# Antibody swaps against a Knr4/Smi1-like domain-containing protein

The target is a Knr4/Smi1-like domain-containing protein from Actinomycetes.

Target sequence (residues unprefixed): MLAVSWRDVVLAVLPSATLAGGASAQAVAAAGERLGAALPEDLAELLRDTGGVRGRDGVAVVWPVERIVRDNLELRADAPSGALLFFGGGDTELVGCVPTDPSCGIVAWQRRTGERRTVATDLADYVTRALAGQNRG

Starting antibody Fv (heavy chain H: and light chain L:, each numbered sequentially): VH: QVQLVQSGAEVKKPGASVKVSCKGSGYTFTLFIMHWVRQAPGQRLEWIGEIIPANGDTKYNQKFKGRVTLTVDISASTAYMELSSLRSEDTAVYYCARQMYQGALGIWGQGTLVTVSS VL: DVVMTQSPLSLPVTPGEPASISCRSSQSLVDSDGNNMLNWYLQKPGQSPQLLIYGASNRASGVPDRFSGSGSGTDFTLKISRVEAEDVGVYYCMQNLHDPYTFGQGTKVEIK

This is the structural model for those sequences.
Amino acid sequence: MLAVSWRDVVLAVLPSATLAGGASAQAVAAAGERLGAALPEDLAELLRDTGGVRGRDGVAVVWPVERIVRDNLELRADAPSGALLFFGGGDTELVGCVPTDPSCGIVAWQRRTGERRTVATDLADYVTRALAGQNRG
Amino acid sequence: QVQLVQSGAEVKKPGASVKVSCKGSGYTFTLFIMHWVRQAPGQRLEWIGEIIPANGDTKYNQKFKGRVTLTVDISASTAYMELSSLRSEDTAVYYCARQMYQGALGIWGQGTLVTVSS
Amino acid sequence: DVVMTQSPLSLPVTPGEPASISCRSSQSLVDSDGNNMLNWYLQKPGQSPQLLIYGASNRASGVPDRFSGSGSGTDFTLKISRVEAEDVGVYYCMQNLHDPYTFGQGTKVEIK
Repeated sequence: MLAVSWRDVVLAVLPSATLAGGASAQAVAAAGERLGAALPEDLAELLRDTGGVRGRDGVAVVWPVERIVRDNLELRADAPSGALLFFGGGDTELVGCVPTDPSCGIVAWQRRTGERRTVATDLADYVTRALAGQNRG
Repeated sequence: QVQLVQSGAEVKKPGASVKVSCKGSGYTFTLFIMHWVRQAPGQRLEWIGEIIPANGDTKYNQKFKGRVTLTVDISASTAYMELSSLRSEDTAVYYCARQMYQGALGIWGQGTLVTVSS
Repeated sequence: DVVMTQSPLSLPVTPGEPASISCRSSQSLVDSDGNNMLNWYLQKPGQSPQLLIYGASNRASGVPDRFSGSGSGTDFTLKISRVEAEDVGVYYCMQNLHDPYTFGQGTKVEIK
């Protein structure tokens, strides 16, 4: 398994990106248990490799695992019909996926309106676009 | 338990200002948009505006633009609504309400009666 | 502003019987994703409003199964399959698609 790591992917797109130390395999597994399902494998790998991804000026692209757990549990509390897992975004949008249906890609949810749009085909595409400033649709 | 607790009733004269506070507890304050809604006696609910606590961004009902200011103190988990140039028709119960995703107002404060009389 | 019109404005009911409240908007409430941006609230006597239904048809957490919402576009309905004494109060629809967000007049549900 000599494949390119998530760290290599991130720094190839944005050399100035900020990466934390990776989350332990135990922390990632525990997150899945708390959320009621294992995290998607690509997201789990990213979290183990990087601990989360911050772009230019520290803007979060992928949240640390602790925030993923906290924010998703709070969002579900008032609307338990959520099939979505949020792992990124900022003040105006949340970004996530449908863990049980990867064909949905990566979606953005507008916080004011609740509108959903597909922003990337998968996690690697999303991270690449977000770091390159490709959040133009 | 998620809770929104508002400041107490206020009596004001026309032309004055009022500032109502709304303290959130039991949740991550910056995760949810805060709205303000009022209800004059015997009238329907009326949306005043909203604020995104994470960055202070606001949207106001144009009816109140110029007289209302929404702010937050993140460290205190508290939202504020200030209404200036009060008129007797501003007599109402003022509510804060926390947005859930999709824009619904899922949790409401207990309301703050503001009475404007000469 | 989008005008929200409820019917009836007063609804006396006998406990155990069904009730139905209509809400009509002056503009479509369908967003670009096809979601209906229509919510229903109950304000019991002396209390703050409480959310019953969001997105036209989804029950909020803790809301009994006897409440259901339906409709699309401009015409929406809240139904209570078997009214209970605790269901008395004023019911409001609200749209949250068009700025400013607006509420209906309210429908006062009370025991005959």

All structures and binding effects described here are computed rather than measured.

## 1. H:T28→I

What happens to binding if H:T28→I is introduced in CDR-H1?

Prediction: Binding decreases sharply. H:T28 hydrogen-bonds to target E74 through both its side chain and its backbone. Isoleucine has no hydroxyl, which may explain the drop, although the variant cannot be placed reliably on the target. The starting design remains the baseline.

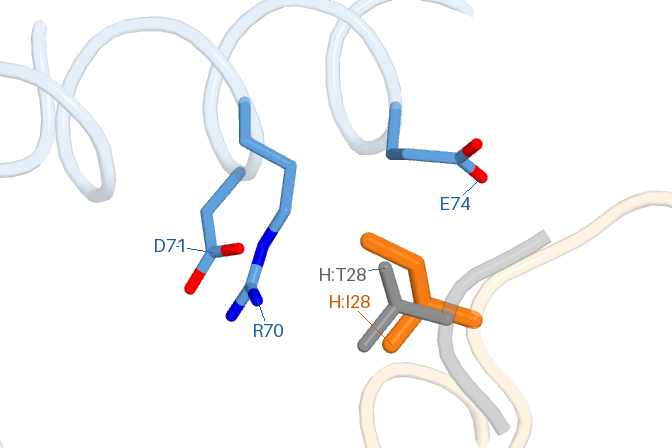
H:T28→I near target R70, D71 and E74, with the old side chain in gray, the new one in orange and target residues in blue. Throughout, dashed lines are the polar contacts of just the one model drawn; the description keeps to bonds found in a majority of the models.

## 2. H:Q99→F

Is binding lower or higher after H:Q99→F in CDR-H3?

Prediction: Lower. The glutamine hydrogen-bonds to the backbone of target R111. A phenyl ring cannot make that bond and needs more room. Either could matter, but the variant's bound position is uncertain. H:Q99 stays.

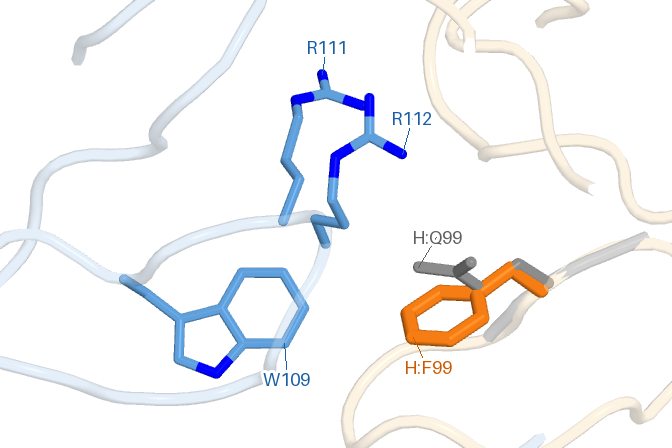
H:Q99→F beside target W109, R111 and R112.

## 3. L:D33→N

Does binding rise after L:D33→N in CDR-L1?

Prediction: Yes, it rises. Asparagine keeps the aspartate's hydrogen bond to the backbone of target R116, though it no longer packs against that residue. Elsewhere, L:S61 gains a hydrogen bond to the backbone of target A77, and H:Y101 loses its packing against target A79. Removing a negative charge near target E115 plausibly helps. The swap joins the baseline.

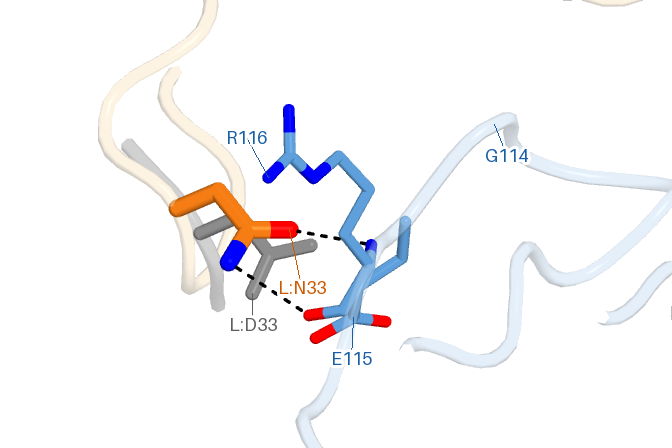
L:D33→N alongside target G114, E115 and R116.

## 4. H:Y101→G

Would H:Y101→G in CDR-H3 hurt the antibody's hold on the target?

Prediction: Yes, it is expected to hurt badly. The tyrosine nestles among target L75, S81, F86 and W109, a largely hydrophobic patch. Glycine only grazes target D78, A79 and W109, and the bond from L:S61 to target A77 disappears. Leaving the patch unfilled is the likely cost. The baseline keeps its tyrosine.

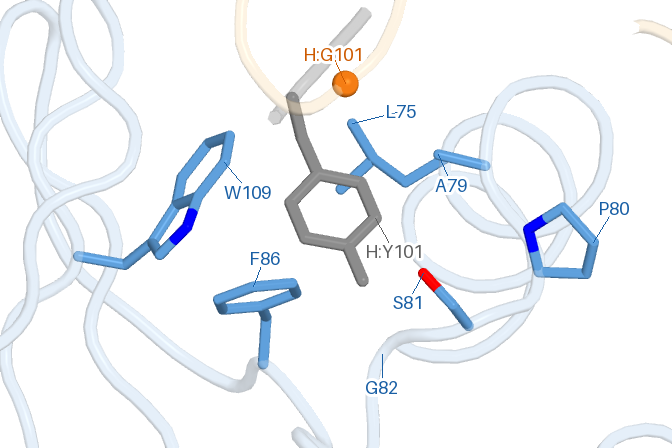
H:Y101→G among target residues including L75, S81, F86 and W109.

## 5. H:Y27→K

Does H:Y27→K in CDR-H1 leave binding intact?

Prediction: No, it severely impairs binding. H:Y27 only brushes target E74, and the variant has no dependable bound structure, so the contacts do not explain the loss. An aromatic residue here often supports the shape of CDR-H1, which lysine might disturb. The swap is dropped.

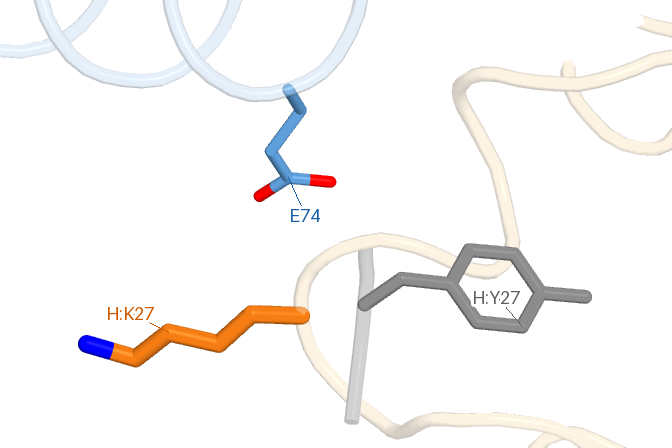
H:Y27→K near target E74, with the variant laid onto the baseline's pose.

## 6. H:T28→M

Suppose CDR-H1 receives H:T28→M. What happens to binding?

Prediction: Binding decreases steeply. In this baseline, the threonine hydrogen-bonds to target R70 and E74, and its backbone also bonds to E74. Where the methionine variant sits is unclear. Both isoleucine and methionine remove a small hydroxyl-bearing side chain, which suggests that this charged face of the target's helix favors one. H:T28 stays.

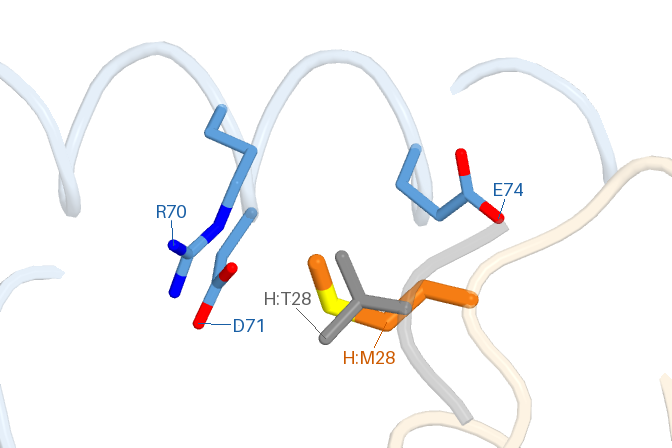
H:T28→M next to target R70, D71 and E74.

## 7. H:I52→D

With H:I52→D in CDR-H2, is binding lower or higher?

Prediction: Higher. Isoleucine rests against target R112, whereas aspartate forms a salt bridge with target R111. The backbone of H:T30 also gains a hydrogen bond to R111, while packing is lost between H:N55 and target D91 and between H:Y101 and target F86. A short polar side chain seems to suit these charged loops better than a hydrophobic one. The swap is carried forward.

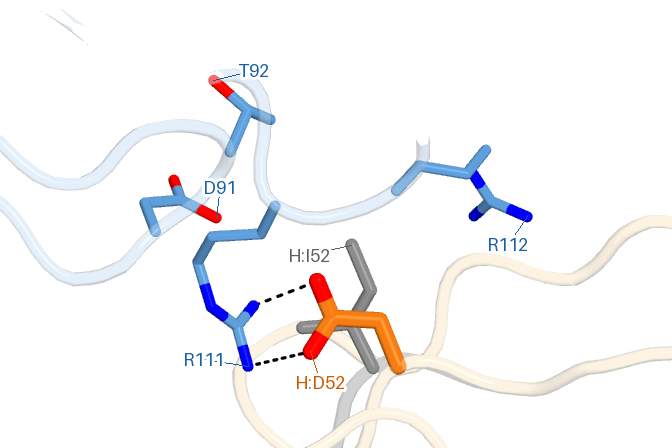
H:I52→D with target D91, T92, R111 and R112.

## 8. H:D52→N

Does binding rise when that position undergoes H:D52→N?

Prediction: No, it stays about flat. The salt bridge to target R111 gives way to a hydrogen bond with the backbone of target D91. H:N55 loses its own hydrogen bond to D91 but now packs against it, as does H:A54, and H:Y101 regains target F86. The negative charge thus appears dispensable when a similarly sized polar residue finds other contacts. The baseline retains H:D52.

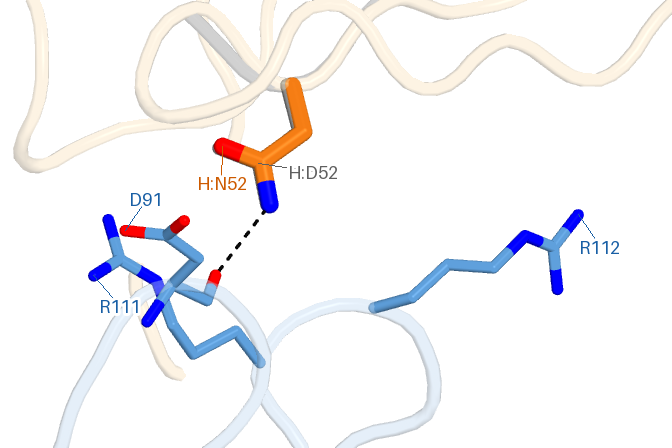
H:D52→N near target D91, R111 and R112.

## 9. H:K59→Q

Would H:K59→Q in CDR-H2 hurt binding?

Prediction: No, it likely has no real effect. Lysine and glutamine both lie against target R112, and no other contact changes. Removing a positive charge beside an arginine could help in principle, but here the charge seems to matter little. H:K59 stays.

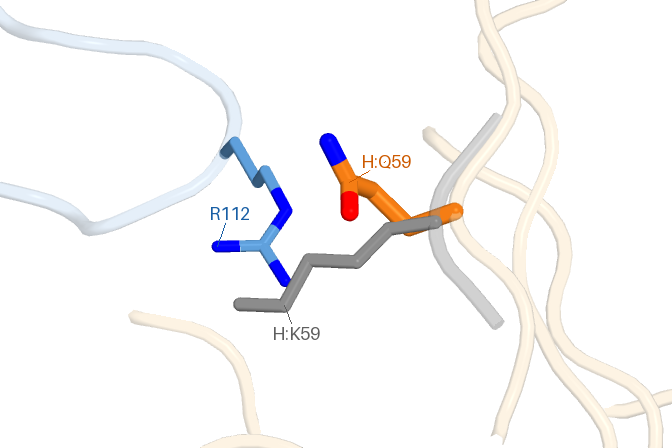
H:K59→Q beside target R112.

## 10. H:I107→V

Is binding still intact after H:I107→V in CDR-H3?

Prediction: Yes, it is essentially untouched. Isoleucine makes only glancing contact with target D78, and the shorter valine has no consistent partner on the target. Elsewhere, L:N33 picks up packing against target R116. The swapped position probably contributes little to the interface, and the baseline is unchanged.

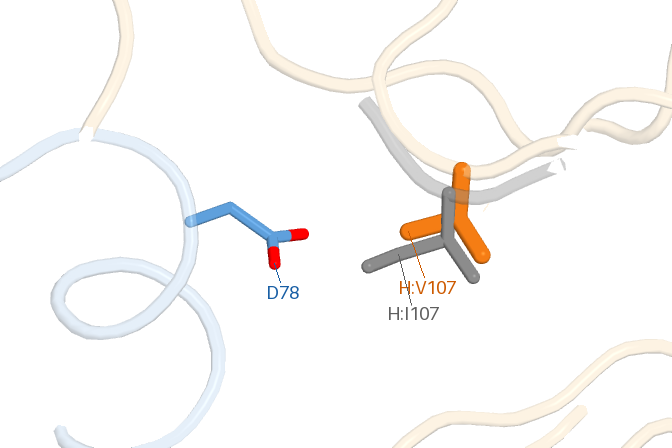
H:I107→V near target D78.

## 11. L:D31→N

What happens to binding once L:D31→N is introduced in CDR-L1?

Prediction: Binding increases. The aspartate puts a negative charge close to target E115, while neutral asparagine packs against that glutamate. H:Y101 also regains target F86, and H:M100 loses its packing against target A79. Since the two side chains have nearly the same shape, relief of repulsion is the likeliest reason. The swap enters the baseline.

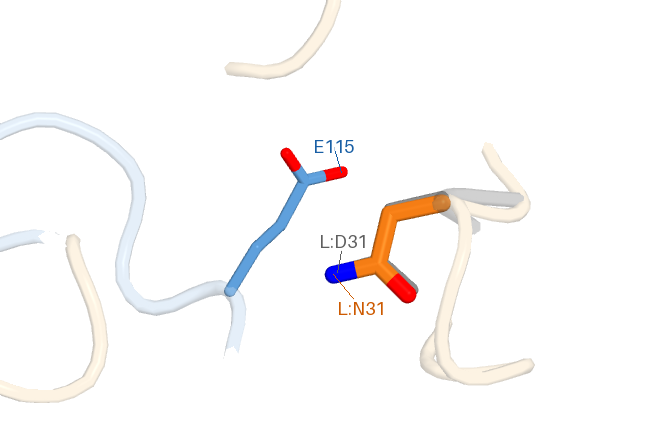
L:D31→N next to target E115.

## 12. H:L31→Y

Does H:L31→Y in CDR-H1 make binding lower or higher?

Prediction: Much lower. Leucine sits against target D71 and L75. Tyrosine keeps the D71 contact and the backbone hydrogen bond to target R111, and adds a hydrogen bond to D71, but it loses L75.

Other contacts shift too. H:I33 loses its packing against target R112, H:N55 its bond to target D91, and H:Y101 its packing against target L84, while H:A54 and H:M100 gain contact with target D91 and A79, respectively. The larger ring may unsettle the fit by more than a new bond can repay. H:L31 stays.

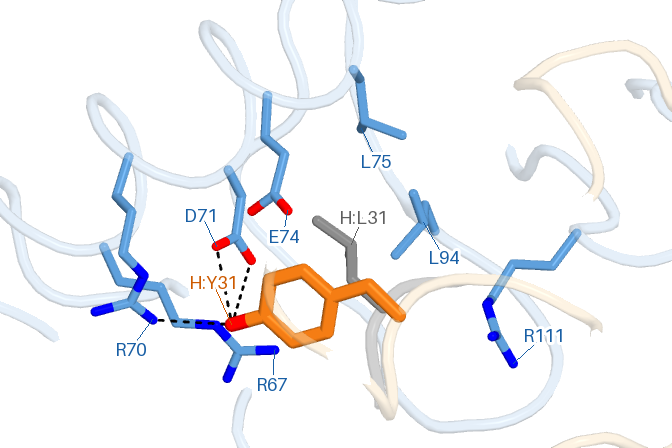
H:L31→Y among target residues including D71, E74, L75 and R111.

## 13. H:D52→W

Does H:D52→W in CDR-H2 raise binding?

Prediction: No, it falls. Tryptophan gives up the salt bridge with target R111 and lies across target D91, T92 and R112. L:D99 gains a salt bridge to R112, and H:N55 and H:M100 gain packing against target D91 and A79, respectively. These additions apparently do not make up for replacing a small polar group with a bulky ring among charged residues. The baseline keeps H:D52.

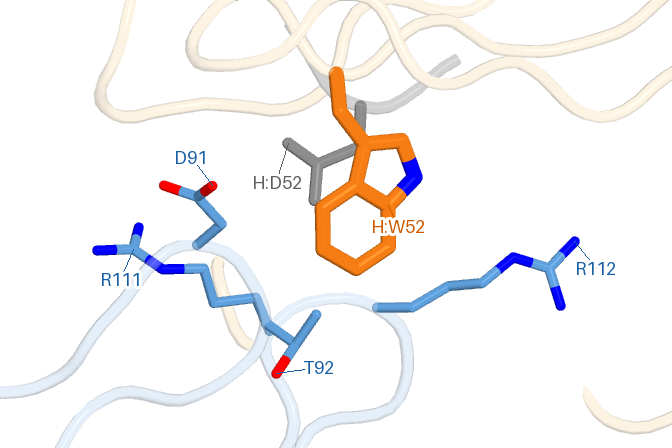
H:D52→W with target D91, T92, R111 and R112.

## 14. L:N33→E

Would L:N33→E in CDR-L1 hurt how the antibody sticks to the target?

Prediction: Yes, it should hurt a great deal. Glutamate keeps the hydrogen bond to the backbone of target R116 and adds packing against target E115 and R116, while H:Y101 loses target L84. The probable problem is a negative charge brought up against E115, consistent with aspartate also trailing asparagine here. L:N33 stays.

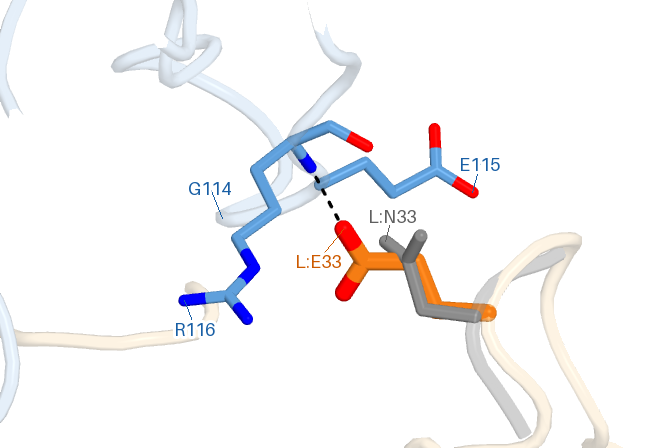
L:N33→E alongside target G114, E115 and R116.

## The best design overall

The final baseline carries H:I52→D, L:D31→N and L:D33→N, and is predicted to bind far better than the starting design.

Final sequence: VH: QVQLVQSGAEVKKPGASVKVSCKGSGYTFTLFIMHWVRQAPGQRLEWIGEIDPANGDTKYNQKFKGRVTLTVDISASTAYMELSSLRSEDTAVYYCARQMYQGALGIWGQGTLVTVSS VL: DVVMTQSPLSLPVTPGEPASISCRSSQSLVNSNGNNMLNWYLQKPGQSPQLLIYGASNRASGVPDRFSGSGSGTDFTLKISRVEAEDVGVYYCMQNLHDPYTFGQGTKVEIK

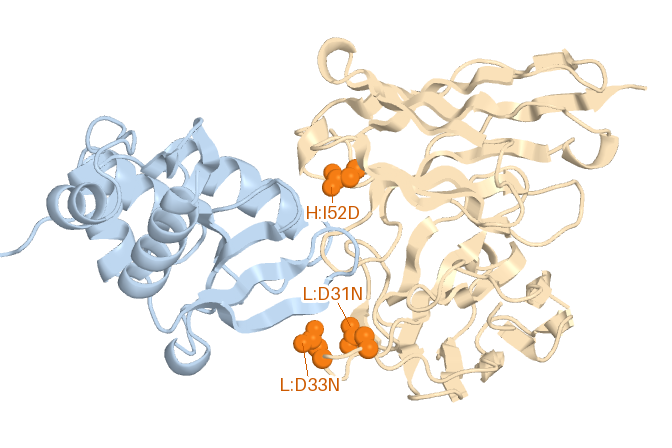
The whole final complex, with the target in pale blue, the binder in pale orange and the side chains that differ from the start as orange spheres.

## What this target wants from a binder

Along the target helix bearing R70, D71, E74 and L75, the predictions favor a small hydrogen-bonding residue at H:T28 and an aliphatic one at H:L31. They also favor keeping H:Y27, perhaps for loop shape, and the large ring of H:Y101 against target L75, L84, F86 and W109.

Around target D91, R111 and R112, they favor polar partners: H:Q99 to bond with the backbone, and H:D52 or its asparagine equivalent. Beside target E115 and R116, they favor the neutral amides L:N31 and L:N33. The modelled interface also includes a salt bridge from H:R98 to target D78, which no step tests.

The swaps at H:K59 and H:I107 make little predicted difference. The predictions argue against acidic side chains near target E115, hydrophobic replacements for H:T28, H:D52 or H:Q99, a bulky ring in place of H:L31, and stripping away the H:Y101 side chain.